The starting design is a 75-residue minibinder that rests two helices and the loop between them against a helical face of its target, an interleukin family protein from Boreoeutheria.

Target sequence: MRGSGLPLCLLSAVFYLFWTPSAGLKTLHLGSCVITTNLQGIRSGFSEIRDSVQAKDEIIDVRILRKTQSLQGTKPADQCCLLHHILRLYLDRVFKNYQPPDHHIFRKVSRLANSLLTIKKDLQLCHAHMSCPCGEEAKEKYSQILSHFEELPPQAVVVKALGELDILLQWMEEAD

Starting binder: MEEERRRRRERILRQLEQYFRENLEDMERNGEDLTEEEIREEFRDMFYYYVFIMGGEDDPNLEELFEELMEKLFR

Every structure and outcome here is a computed prediction, with nothing measured at the bench.

On the binder's first helix, Y19 lies against target H103 and F106. Binder N23, M27, E32 and E42 surround target R107, while E42 and D45 form salt bridges with target R111. Further along the second helix, M46, Y49 and F52 cover a largely hydrophobic stretch that includes target L91, F95, F106, A113 and L117. Each mutant is built on the best binder so far, the parent sequence.

The N23D+F52Y mutant is predicted to perform worse than the parent sequence. N23 had hydrogen-bonded to target R107, and F52 had nestled against target L91, K96 and L117. The mutant cannot be placed reliably on the target, so contacts cannot tell us whether the new charge or the new hydroxyl is responsible. Neither is kept.

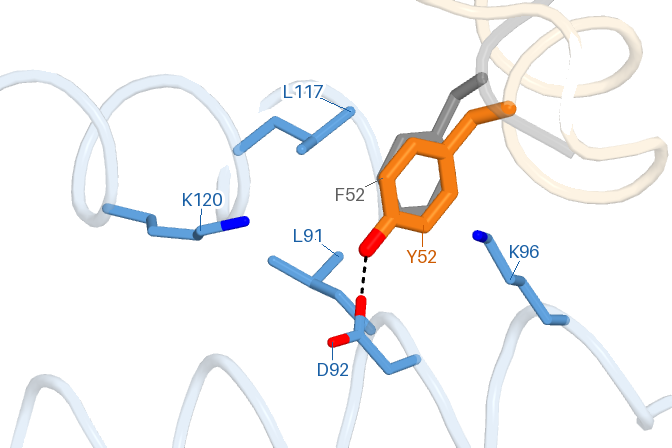
F52Y, with the old side chain in gray, the new one in orange, and target L91, D92, K96, L117 and K120 in blue. Dashes in these pictures mark polar contacts in a single prediction; the text counts only contacts that most of the models share.

The interface of Y49F+I53V is predicted to be better than the parent's. Position 49 gives up a hydrogen bond to the backbone of target F95, but its ring stays against target F95, F106, S110 and A113. Such greasy surroundings may suit a ring with no hydroxyl to bury. However, position 53, which grazes target K96 before and after, changes too, so the credit is shared. Both mutations carry forward.

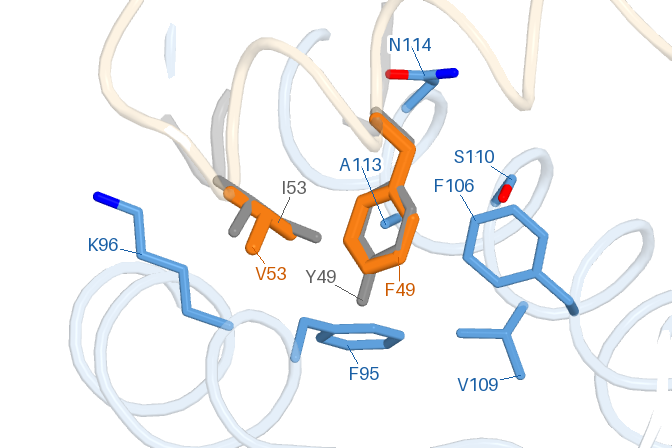
Y49F+I53V among target F95, K96, F106, V109, S110, A113 and N114.

With D26S, the binder is expected to grip about as tightly as the parent. This first-helix aspartate hydrogen-bonds to target H103, which serine only brushes. The bond seems to matter little in this setting, and D26 stays.

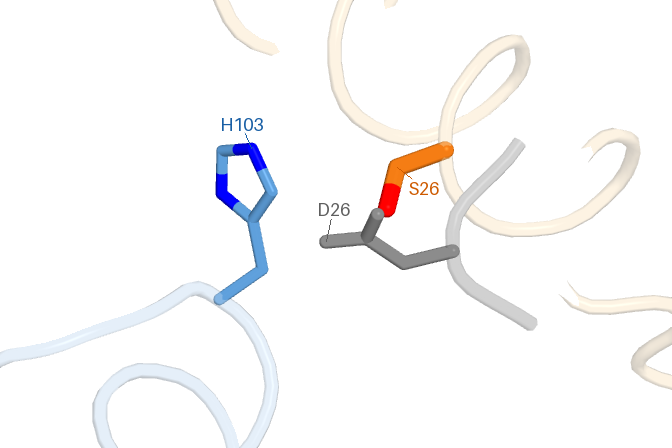
D26S beside target H103.

Y48L versus the parent sequence is a predicted tie. Either side chain just skims target N114 from the second helix. The binder shifts and its D26 loses the hydrogen bond to target H103, with no apparent net cost. Y48 is retained.

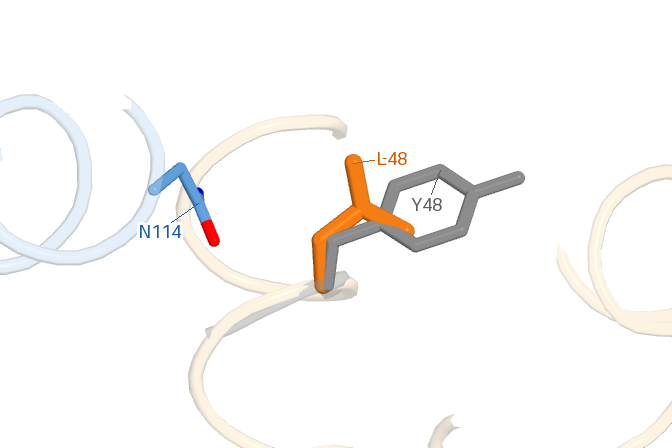
Y48L near target N114, with the old binder overlaid on the new pose.

E32L+M46E is modelled to perform far worse than the parent. It removes the loop's salt bridge to target R107 and puts a charge where methionine lay against target F106 and R107. Losing an ion pair or burying a carboxylate could each be costly, but no dependable pose emerges to check either idea. Both mutations are dropped.

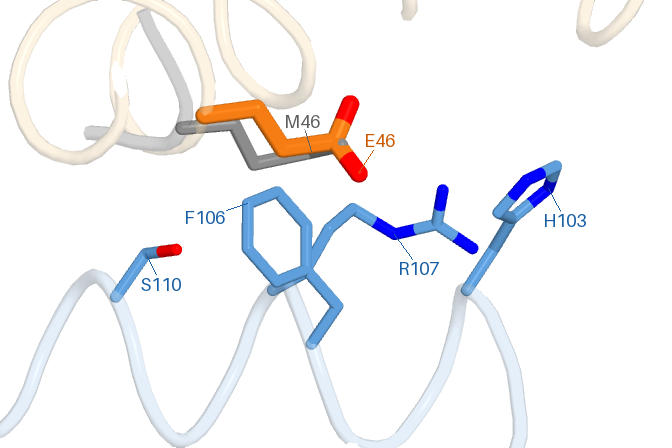
M46E with target H103, F106, R107 and S110.

For M46I, the computed interface improves on the parent's. Isoleucine touches the same target residues as methionine, F106 and R107, so the contacts alone don't explain the gain. A less flexible hydrophobic side chain may fill this space at a lower entropic cost. I46 joins the parent sequence.

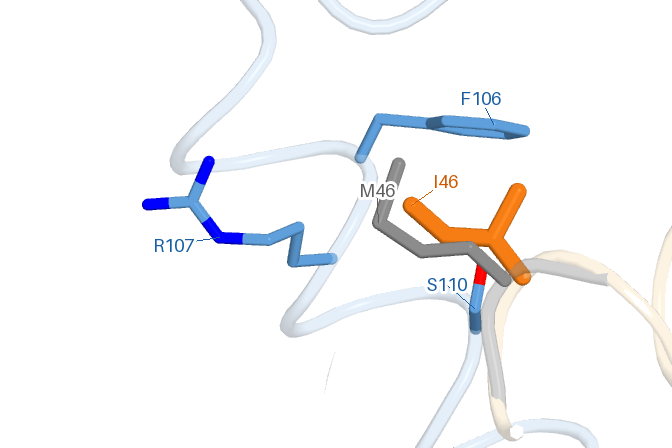
M46I with target F106, R107 and S110.

Once M54K is made, the predicted grip is looser than the parent's. M54, on the second helix, has no lasting target contact, whereas lysine hydrogen-bonds to the backbone of target K96. Binder F49 also gains a backbone hydrogen bond with target N114. But binder F52 leaves target L91 and K96, and D45 leaves target S110. The lost packing may outweigh the new bonds, and M54 stays.

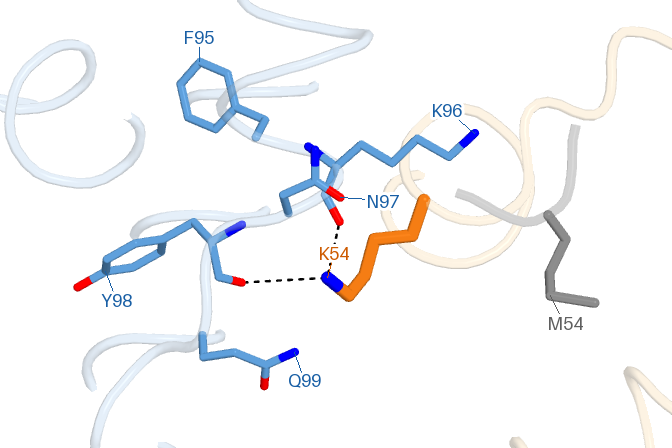
M54K near target F95, K96, N97, Y98 and Q99, with the old binder overlaid on the new pose.

Set against the parent, M27Q comes out ahead in the prediction. Methionine had leaned on target R107 from the first helix, while glutamine makes no persistent contact. Binder N23 switches its hydrogen bond from target R107 to H103, and binder E32 and E42 lose salt bridges to target R107 and R111, respectively. These changes don't readily explain an improvement, though a polar residue may suit a partly exposed site. Q27 is kept.

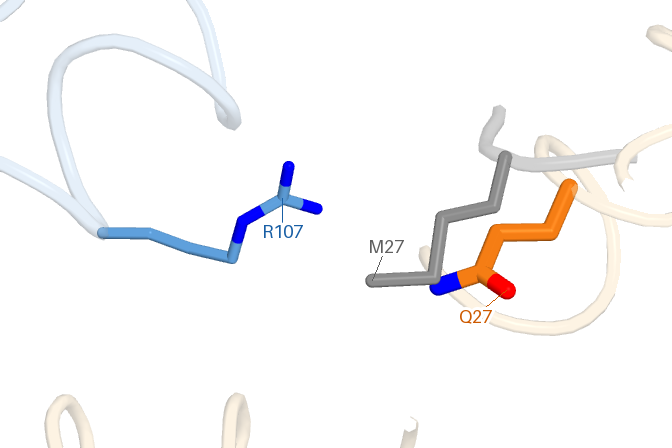
M27Q beside target R107.

The D26S+F47A mutant is predicted to perform far worse than the parent. Neither position holds a steady target contact before or after, yet the binder moves. Its F52 comes away from target L91, K96 and L117, while Y48 and M54 settle against target N114 and K96. Removing a large ring from the second helix may alter how the binder supports its interface. The pair is discarded.

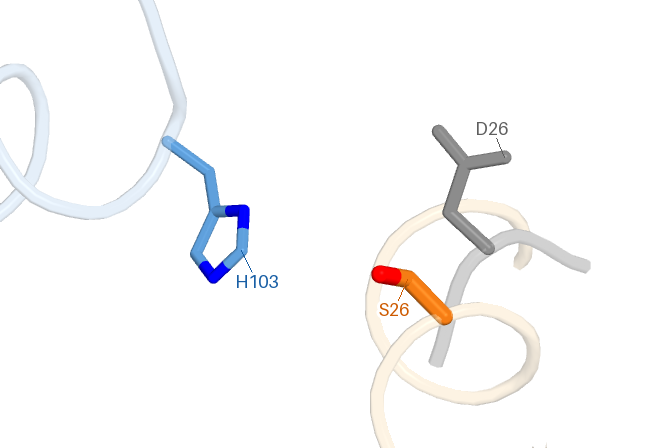
D26S with target H103.

With F43L+F49Y+F52Y, the modelled interface is far poorer than the parent's. Position 43 loses its faint touch on target H103, and Y49 regains the hydrogen bond to the backbone of target F95. In the shifted pose, Y52 keeps none of phenylalanine's packing on target L91, K96 and L117. That loss is a plausible cause, though no single mutation can be blamed. The parent stands.

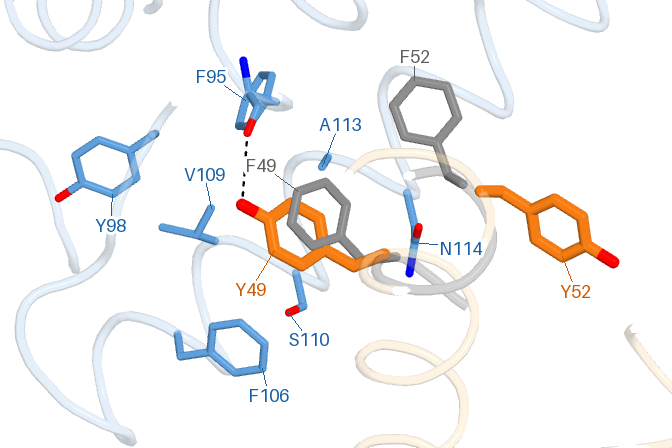
F49Y+F52Y with target F95, Y98, F106, V109, S110, A113 and N114.

After E42D+F47A+G55Q, the binder is expected to grip far more tightly than the parent. The shorter D42 still lies against target R107 but loses that salt bridge, and positions 47 and 55 remain out of steady contact. The binder repositions: its E22 meets target H103, Y19 leaves that histidine, and N23 returns its hydrogen bond to target R107. The benefit may come from this reseating of the first helix. All three mutations carry forward, including F47A, which was part of a large setback in different company.

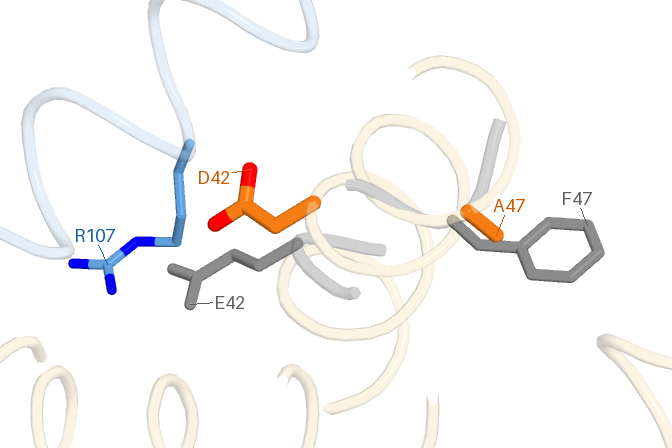
E42D+F47A with target R107.

Y48L versus this new parent is a large predicted loss. Leucine sits more closely against target N114 than tyrosine does, but binder Q27 loses a contact it now has with target R107, and D45 slips off target S110. The same mutation was neutral earlier, so its effect appears to depend on the surrounding sequence and pose. Y48 stays.

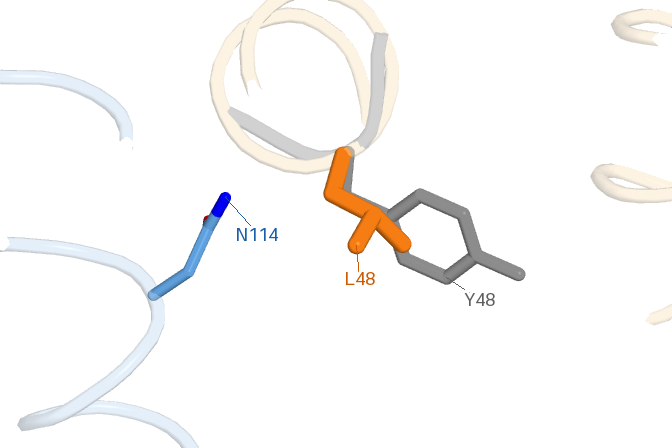
Y48L beside target N114.

D26T is computed to perform far worse than the parent. D26 now forms a salt bridge with target R107, which neutral threonine cannot replace, although it still touches target H103. Binder N23 also lets go of R107 and E22 leaves H103, while Y19 and E32 gain hydrogen bonds to target H103 and H104. Aspartate is retained. It may matter more here than when D26S alone was tolerated, since it had no such salt bridge then.

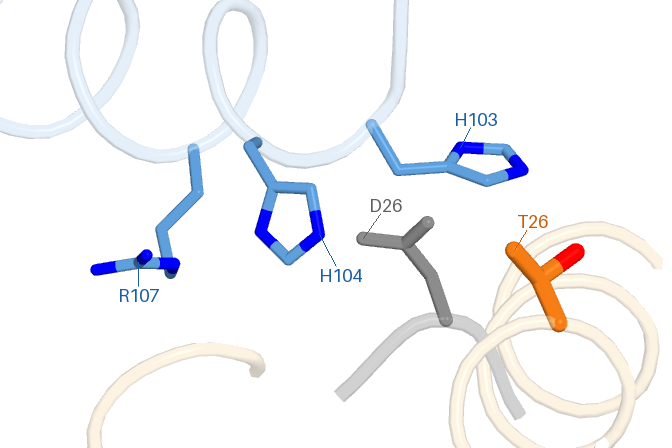
D26T with target H103, H104 and R107.

The predicted interface for E32Y+D42E falls far below the parent's. In the loop, Y32 trades a salt bridge with target R107 for packing and a hydrogen bond on target H104. E42 regains its own bridge to R107, but binder N23 and E22 again lose their hold on target R107 and H103. Where the acids sit around this arginine may be what counts. Neither mutation is kept.

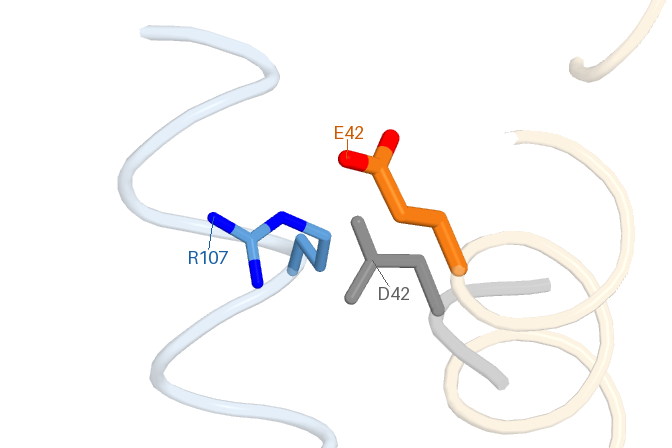
D42E beside target R107.

With L13K+F52Y, the binder is expected to grip more tightly than the parent. Position 13, on the first helix, has no steady target contact either way. F52 had touched target L117 and K121, and tyrosine keeps only L117, so the contacts don't account for the gain. F52Y appeared in earlier losing mutants but is never tested alone, leaving its own contribution unknown. Both mutations are kept.

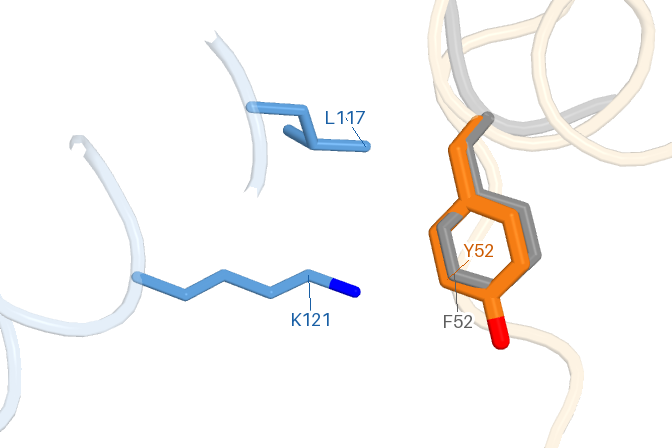
F52Y with target L117 and K121.

That makes L13K+M27Q+E42D+M46I+F47A+Y49F+F52Y+I53V+G55Q the best design overall, predicted to be far better than the start and with a confidently modelled interface.

Final binder: MEEERRRRRERIKRQLEQYFRENLEDQERNGEDLTEEEIREDFRDIAYFYVYVMQGEDDPNLEELFEELMEKLFR

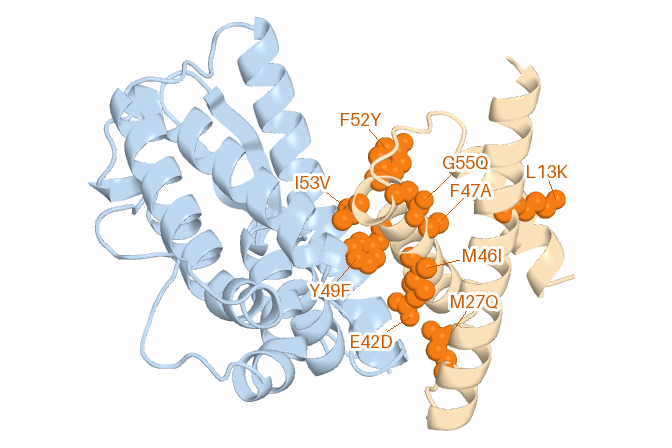
The whole final complex, with the target in pale blue, the binder in pale orange and side chains that differ from the start as orange spheres.

The predictions favor a binder with a hydrophobic strip next to a polar, acidic cluster. In the strip, branched I46 meets target F106, and the plain ring of F49 covers target F95, F106, S110 and A113. Aromatic Y52 rests on target L117, and small, nonpolar V53 touches target L91, F95 and K96. Binder Y19 adds another ring against F106.

The cluster centers on target R107, which takes salt bridges from binder D26 and E32, a hydrogen bond from the amide of N23, and packing from Q27 and D42. Binder acids D42 and D45 pair with target R111, while E22, N23 and D26 lie against target H103.

In this final arrangement, the predictions favor keeping the acid at 26 and the tyrosine at 48. They also argue against lysine at 54 and, less certainly because the mutations came in pairs, against a charge at 46 or the loss of the acid at 32. Above all, they discourage gaining a hydrogen bond at the expense of established packing, or assuming that a mutation tolerated in one pose will be tolerated in the next.